The starting design is a nanobody modelled against methionine–tRNA ligase, with its CDR1 loop lying along a short strand of the target and its CDR3 loop against a lysine-rich loop.

Target sequence: MATYEDFAALDIRVALVKEVERIPKSKKLYRLKVDLGGEERTVVAGLAERYGERELLGKKVVVLANLEPRTIMGVRSEGMLLAVEDGAVLTPERDVRAGARVR

Starting binder sequence: EVQLVESGGGLVQPGRSLTLSCAASGFIMEEFQNTWYRQAPGKQRELVAFIAGSVTKYADSVKGRFTISRDNAKNSIYLQMNSLRPEDTALYYCAASESPGVTKPSGVDYWGQGTQVTVSS

Structure prediction before any mutation:
């Protein structure tokens, strides 16, 4: 069972997708550059089965920003884009600034 | 070319043990979620166990009897199966997913050919 302390340790933010690029040889991975409100990051996400590059560009998504970086398909990912298991992204229902903290 | 190759299946008596192996080529297995699935005759493919980074998960029917592990130097995963029962009889598949948290077969990106395990007197 997760505690409030476990949740409070996570840095979850709204991020703006600034760049989108397919990762070569992967079935569904994009390399995304996202804006976290004055800070940009590279995040790898498996969204290509549901989203084209154009529909991701400029989209506001939800990112776990303090996850330990990892390499997938040779690309360093500095966070995790939150999506449901079928690949649909989470997005704020109302317009909010890039970098807004999820609590 | 991405390939997953299972081995180690066979016919064994109830109560015995087997170790399944799955070797990957064409990608670094540690970068992916690695999963064992099985399919018994007439049934749907079901999750047995997965490993992603340091996280492991098991189906309730195999907890305490099966152990998944990974050897990064050999780019391989293993399934140690102890105390085998007739209901463990199935074709066992090695799988890899580019996304974390995949439990359903529809989310798997790469499949092995399967290795048969038959538990019978």
């Amino acid at each position: 069972m997760a505690t409030y302390e476990d949740f409070a340790a996570l840095d979850i933010r709204v991020a703006l997708v600034k760049e989108v690029e397919r990762i070569p040889k992967s079935k569904k991975l994009y390399r995304l550059k996202v804006d976290l409100g004055g800070e940009e990051r590279t995040v790898v996400a498996g969204l290509a089965e549901r989203y084209g590059e154009r529909e991701l560009l400029g989209k506001k998504v939800v990112v776990l920003a303090n996850l330990e970086p990892r390499t997938i398909m040779g690309v360093r990912s500095e966070g995790m884009l939150l999506a449901v298991e079928d690949g649909a992204v989470l997005t704020p229902e109302r317009d909010v600034r890039a970098g807004a903290r999820v609590r | 070319e991405v390939q997953l190759v299972e081995s180690g299946g066979g016919l064994v008596q109830p109560g015995r043990s087997l170790t399944l192996s799955c070797a990957a080529s064409g990608f670094i297995m540690e970068e992916f979620q690695n999963t064992w699935y099985r399919q018994a005759p007439g049934k749907q493919r079901e999750l047995v166990a997965f490993i992603a980074g340091s996280v492991t998960k098991y189906a309730d029917s195999v907890k305490g009897r099966f152990t998944i592990s990974r050897d990064n130097a050999k780019n391989s995963i293993y399934l140690q199966m102890n105390s085998l029962r007739p209901e463990d009889t199935a074709l066992y598949y090695c799988a890899a997913s580019e996304s974390p948290g995949v439990t359903k077969p529809s989310g798997v990106d790469y499949w092995g050919q399967g290795t048969q395990v038959t538990v019978s007197s």

Residues are numbered sequentially along each chain, not by an antibody scheme. All structures and effects on binding are computational predictions, not measurements.

In CDR1, binder E31 makes a backbone hydrogen bond to target R70, rests against T71 and I72, and hydrogen-bonds to the backbone of M73. Binder F32 leans on that same methionine. In CDR3, E98 lies along target residues S26 to L29 and hydrogen-bonds to the backbone of K27 and K28. The backbones of binder G107 and D109 bond to target K28 and K27, respectively, and binder Y110 rests on K27. Salt bridges join binder D109 to target K28 and binder K104 to target E85.

## Variant 1: S99→N

In the model, S99→N in CDR3 appears highly beneficial to binding. Serine only grazes target K28 and G46, whereas asparagine settles against G46 and hydrogen-bonds to its backbone. Glycine leaves its backbone accessible, and the longer amide side chain probably spans a gap that serine cannot. This variant becomes the current lead.

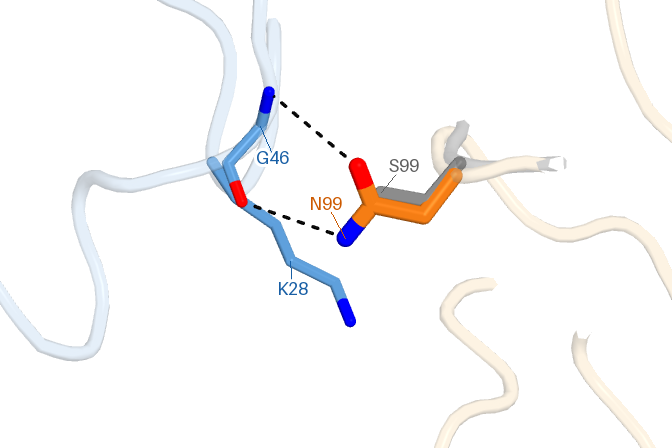
S99→N beside target K28 and G46, with the old side chain gray, the new one orange and target residues blue. Here and below, any dashes link polar atoms that lie close in one sampled model; some don't hold up in repeat predictions, and the text doesn't count them.

## Variant 2: E31→R and Y110→F

Applied to the current lead, E31→R and Y110→F are predicted to be very detrimental to binding. No reliable pose emerges. Arginine brings positive charge near target R70 and may forfeit the glutamate's bond to M73, while phenylalanine removes the hydroxyl from the ring on target K27. The charge reversal seems the likelier cause, but the pair cannot be separated.

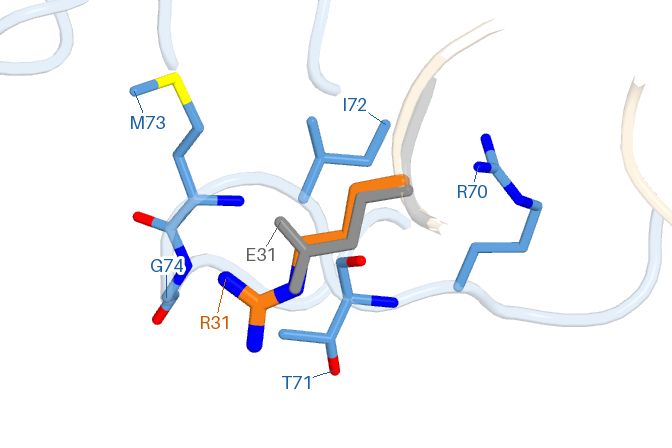
E31→R laid onto the earlier pose, beside target R70 to G74.

## Variant 3: G107→W and D109→R

The verdict on G107→W with D109→R is much poorer predicted binding. The binder can no longer be placed with confidence. Both CDR3 positions hold the target's lysine loop through their backbones in the lead. Arginine replaces the acidic partner of target K28 with a like charge, and tryptophan adds bulk where there was no side chain. Either could disturb the fit.

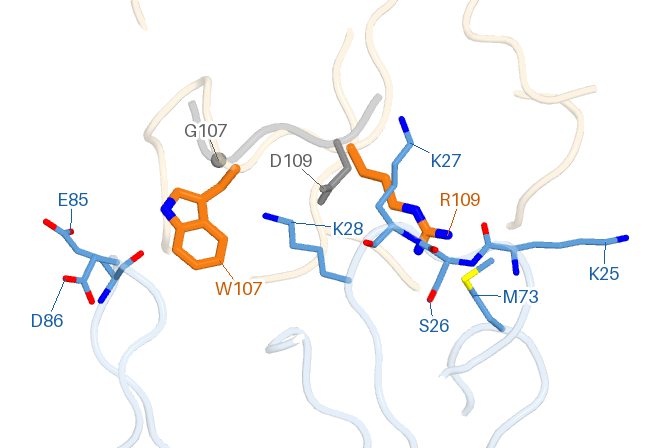
G107→W and D109→R laid onto the earlier pose, near target K27, K28 and E85.

## Variant 4: E98→W

The binder with E98→W is a far weaker predicted hit than the current lead. Its pose is uncertain, so the explanation rests on what is removed. A carboxylate is well suited to accepting hydrogen bonds from a backbone such as that of target K27 and K28, and a bulky indole cannot take over that role.

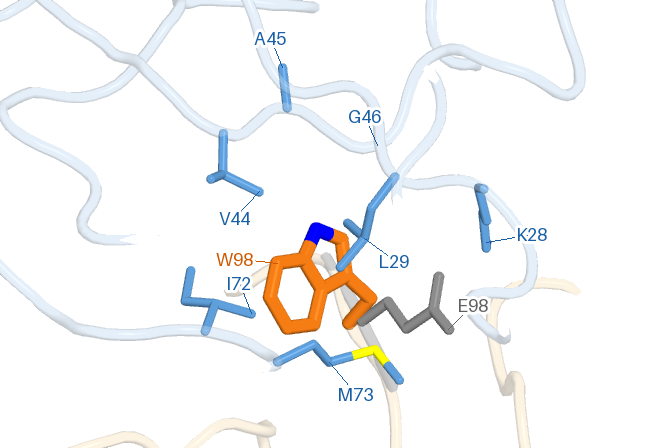
E98→W laid onto the earlier pose, near target K28, L29 and G46.

## Variant 5: E98→Y

E98→Y appears strongly detrimental to modelled binding. Again there is no dependable pose. Tyrosine can hydrogen-bond, but its hydroxyl sits at the end of a rigid, uncharged ring. Together with the tryptophan result, this suggests that the target's lysine loop favors the shape and charge of glutamate over aromatic surface.

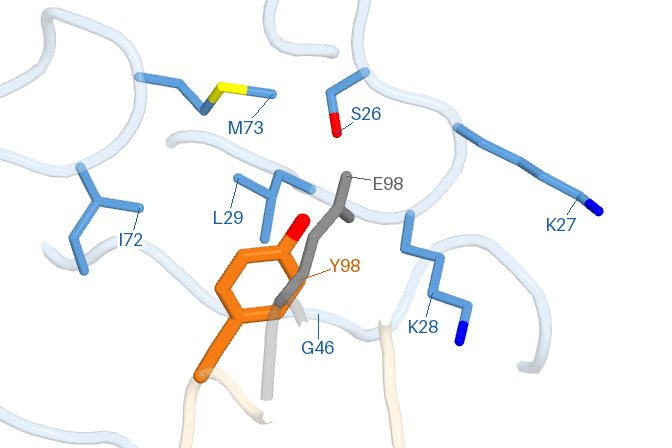
E98→Y beside target S26, K27, K28 and L29.

## Variant 6: F32→V and Y110→M

In this binder, F32→V with Y110→M is predicted to harm binding severely. The nanobody adopts a different pose. V32 lacks the phenylalanine's contact with target M73 and only brushes R70, while M110 lies against target M73 instead of K27. Losing both rings may remove the support for the original orientation, though the share of each is unknown.

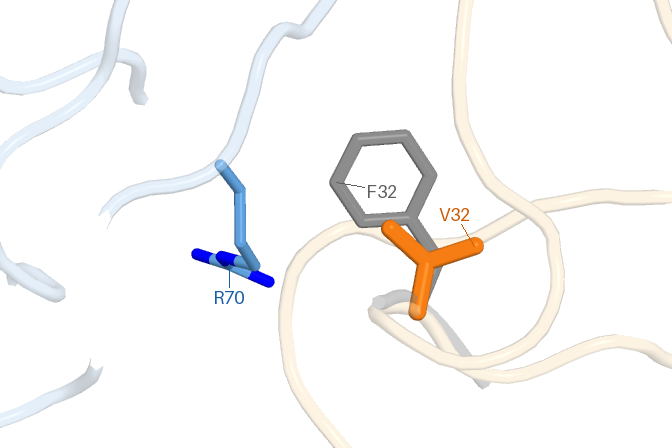
F32→V near target R70, with the old binder laid onto the new pose.

## Variant 7: F32→L and A52→L

For F32→L with A52→L, the prediction is improved binding. L32 keeps the contact with target M73, and L52 in CDR2 just reaches target R70, whereas alanine had no stable contact. Binder E31 gains a hydrogen bond to the backbone of target G74, although binder D109 loses its packing against K27. Leucine may suit the flexible methionine and let CDR1 seat better, but neither mutation can be credited alone. Both are carried forward in the new lead.

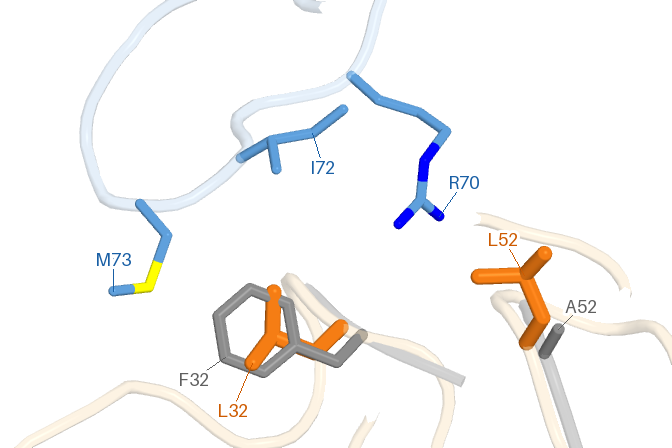
F32→L and A52→L with target R70, I72 and M73.

## Variant 8: L52→F and Y110→R

With L52→F and Y110→R, the binder is a weaker predicted hit than the current lead. F52 presses more fully against target R70, and binder E98 and D109 gain packing on target K28 and K27, respectively. R110, however, trades the tyrosine's contact with K27 for a hydrogen bond to the backbone of target K25. Losing the ring may outweigh the gains, or phenylalanine may fit poorly at position 52.

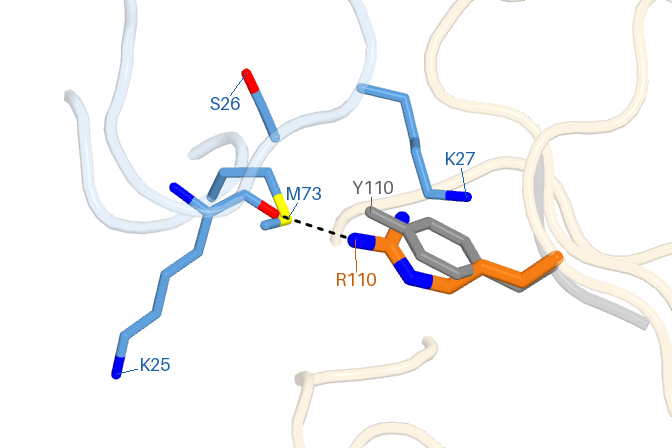
Y110→R near target K25, S26, K27 and M73.

## Variant 9: L52→V

L52→V appears inconsequential for predicted binding. Valine, like leucine, only skims target R70, and added packing between binder E98 and target K28 brings no evident benefit. Position 52 seems peripheral enough to accept either aliphatic side chain. The lead keeps leucine.

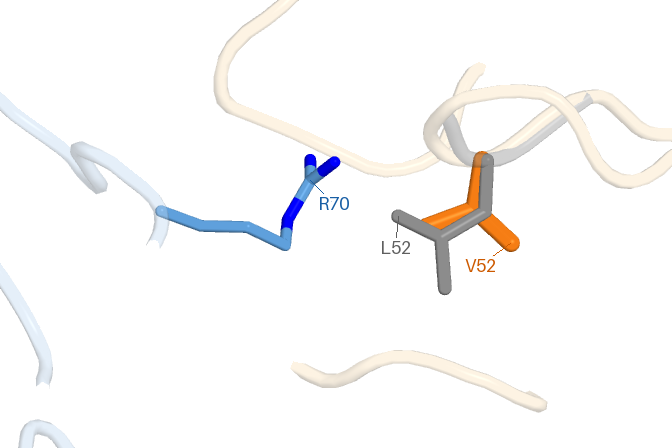
L52→V beside target R70.

## Variant 10: E31→L

Applied to the current lead, E31→L is predicted to be highly detrimental to binding. The complex has no trustworthy pose. Leucine could in principle cover target T71 and I72, but its side chain cannot reproduce the glutamate's hydrogen bonds to the backbone of M73 and G74. Those polar contacts probably anchor CDR1.

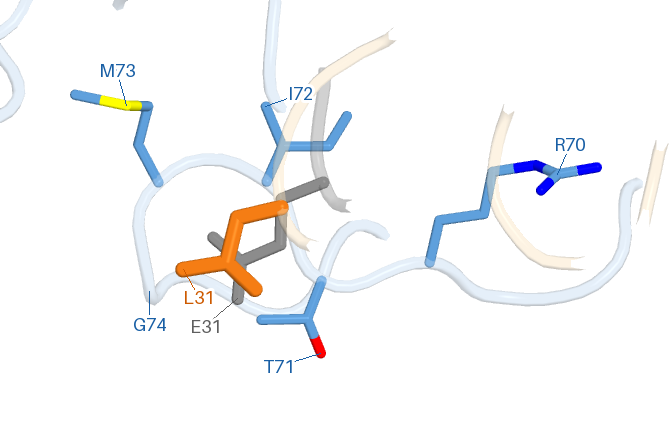
E31→L alongside target R70 to G74.

## Variant 11: E98→I and D109→E

The computed result for E98→I with D109→E is much poorer binding. No convincing pose is found. Isoleucine has no polar group to offer the backbone of target K27 and K28. Glutamate at 109 preserves the charge that pairs with K28 but extends its reach. The earlier results at position 98 make isoleucine the main suspect, without clearing D109→E.

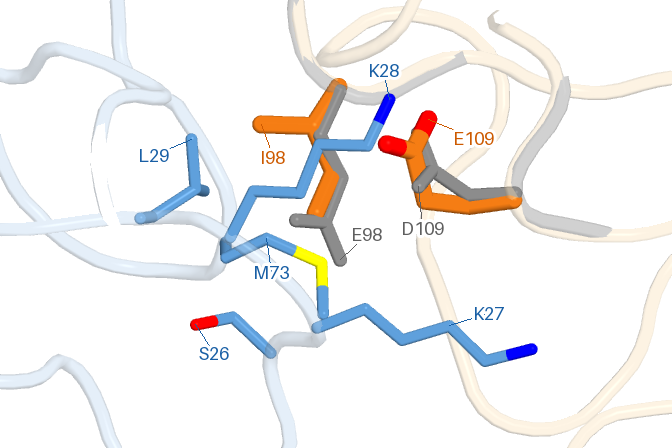
E98→I and D109→E laid onto the earlier pose, beside target S26 to L29.

## Variant 12: N99→V

The binder with N99→V is predicted to be a hit comparable to the current lead. Valine gives up the hydrogen bond to target G46 but fits against both G46 and K28. The added packing may offset the lost bond, which suggests that filling this space better than serine matters more than any particular interaction. Asparagine stays in the lead.

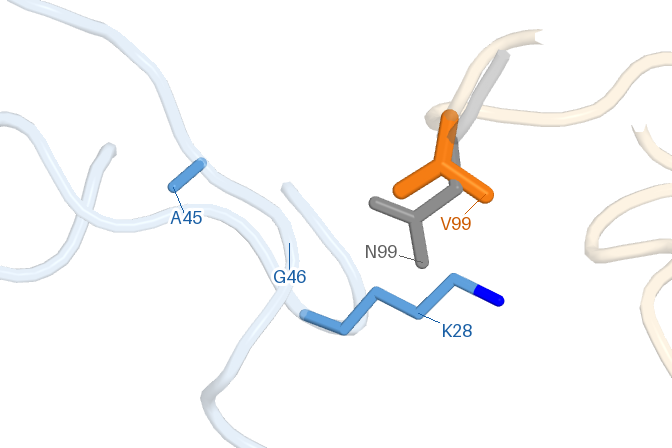
N99→V with target K28, A45 and G46.

## Variant 13: Y110→K

Y110→K appears very detrimental to computed binding. Tyrosine rests on target K27, while lysine finds no lasting contact. New packing of binder E31 on target M73 and binder D109 on target K27 does not compensate. An aromatic face suits the hydrocarbon stem of K27, whereas another lysine offers no flat surface and is probably repelled.

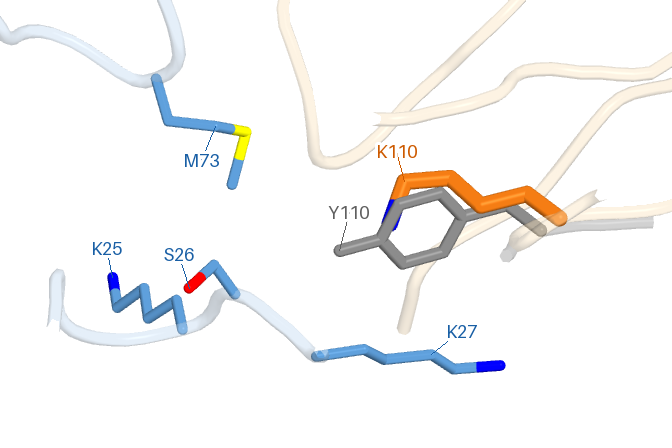
Y110→K near target K25, S26, K27 and M73.

## Variant 14: L32→Y

In this binder, L32→Y is expected to be detrimental to binding. Tyrosine reaches target I72 as well as M73, but binder E31 loses its bond to target G74, and binder D109 its packing on target K28. The G74 bond is also absent with phenylalanine at 32, so a ring here may keep the neighboring glutamate from seating fully.

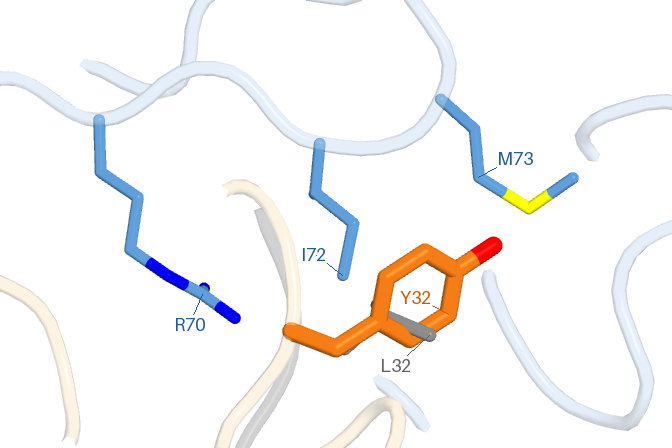
L32→Y with target R70, I72 and M73.

## Variant 15: N99→Y and Y110→P

The bottom line on N99→Y with Y110→P is much poorer predicted binding. The binder's placement becomes uncertain. Tyrosine may be too large for the space by target G46 that accepts asparagine or valine. Proline removes the ring that lies on target K27 and constrains the backbone next to binder D109. Either change could account for the loss.

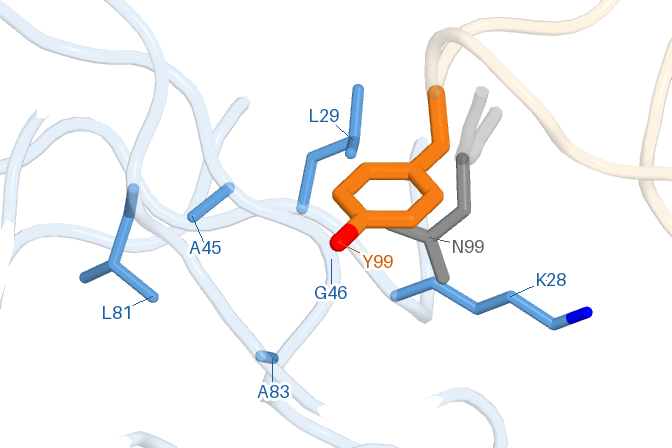
N99→Y among target K28, L29, A45 and G46.

## Variant 16: G101→F

The binder with G101→F is a stronger predicted hit than the current lead. Neither residue at this CDR3 position makes a persistent contact with the target, so the contacts do not explain the gain. Replacing glycine might restrict the loop to a useful shape, but that is conjecture. The mutation is carried forward in the new lead.

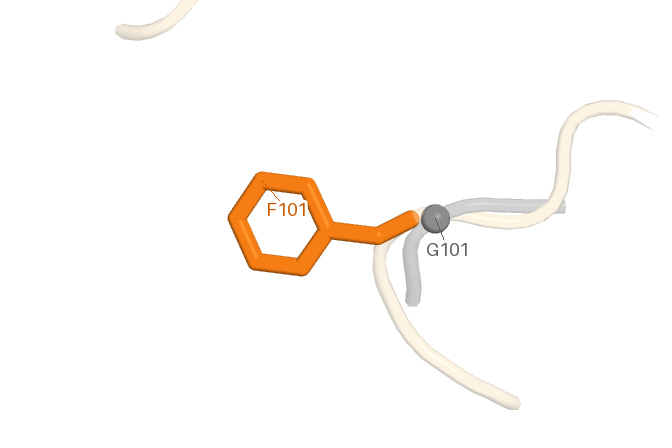
G101→F, with no target residue close enough to be drawn.

## Variant 17: E31→F and G53→D

Together, E31→F and G53→D appear detrimental to modelled binding. F31 still touches target T71 and makes a backbone hydrogen bond to R70, while binder E30 loses the one it makes to R70 in the current lead. The contacts of position 31 with target I72, M73 and G74 disappear. In CDR2, where glycine only grazed R70, aspartate places negative charge near target E68. Both lost bonds and repulsion plausibly contribute.

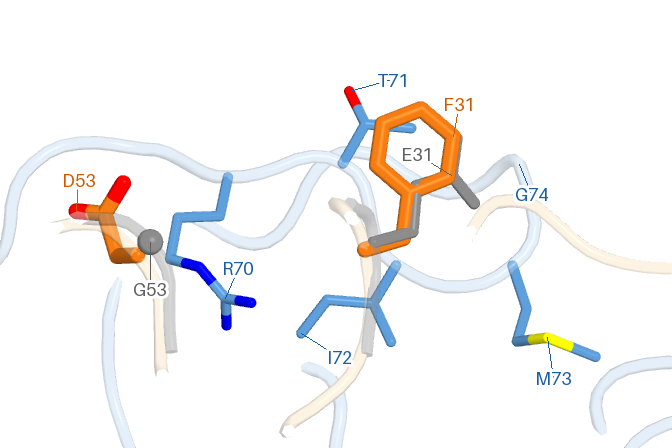
E31→F and G53→D with target R70 to G74.

## Variant 18: V55→Y and G107→D

Applied to the current lead, V55→Y and G107→D are predicted to be neutral for binding. Position 55 in CDR2 has no stable target contact with either side chain, and D107 retains the glycine's backbone hydrogen bond to target K28. That bond evidently does not require glycine. Neither mutation is kept.

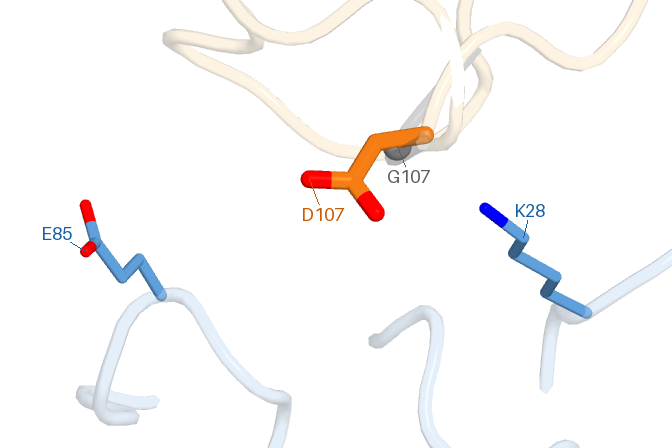
G107→D near target K28 and E85.

## What the target wants from a binder

The best design overall is variant 16, which carries F32→L, A52→L, S99→N and G101→F. Its interface is modelled with confidence, and its predicted binding is far better than that of the starting design.

Final binder sequence: EVQLVESGGGLVQPGRSLTLSCAASGFIMEELQNTWYRQAPGKQRELVAFILGSVTKYADSVKGRFTISRDNAKNSIYLQMNSLRPEDTALYYCAASENPFVTKPSGVDYWGQGTQVTVSS

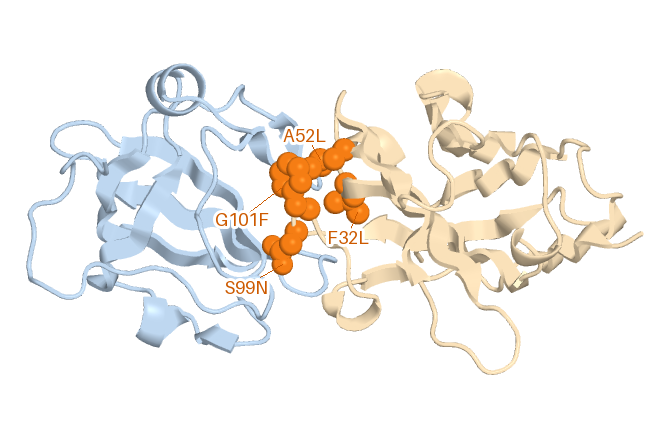
The final complex, with the target pale blue, the binder pale orange and side chains that differ from the start as orange spheres.

The predictions favor a binder whose glutamates engage the target's backbone: E31 at target M73 and G74, and E98 at target K27 and K28. Beside these anchors, they favor moderately sized side chains, with leucine at 32 against target M73 and asparagine or valine at 99 against target G46. Tyrosine is preferred at 110, resting on target K27.

The best model also pairs binder E30 with target R70, D109 with target K28, and K104 with target E85, although no variant tests these salt bridges in isolation. Binder positions 52, 55 and 107 allow some variation, and phenylalanine is favored over glycine at 101 despite making no steady contact.

The predictions argue against hydrophobic replacements for either anchoring glutamate, tyrosine at 32 and lysine at 110. With less certainty, because the mutations come in pairs, they also discourage positive charge at 31 or 109 and large rings at 99 or 107.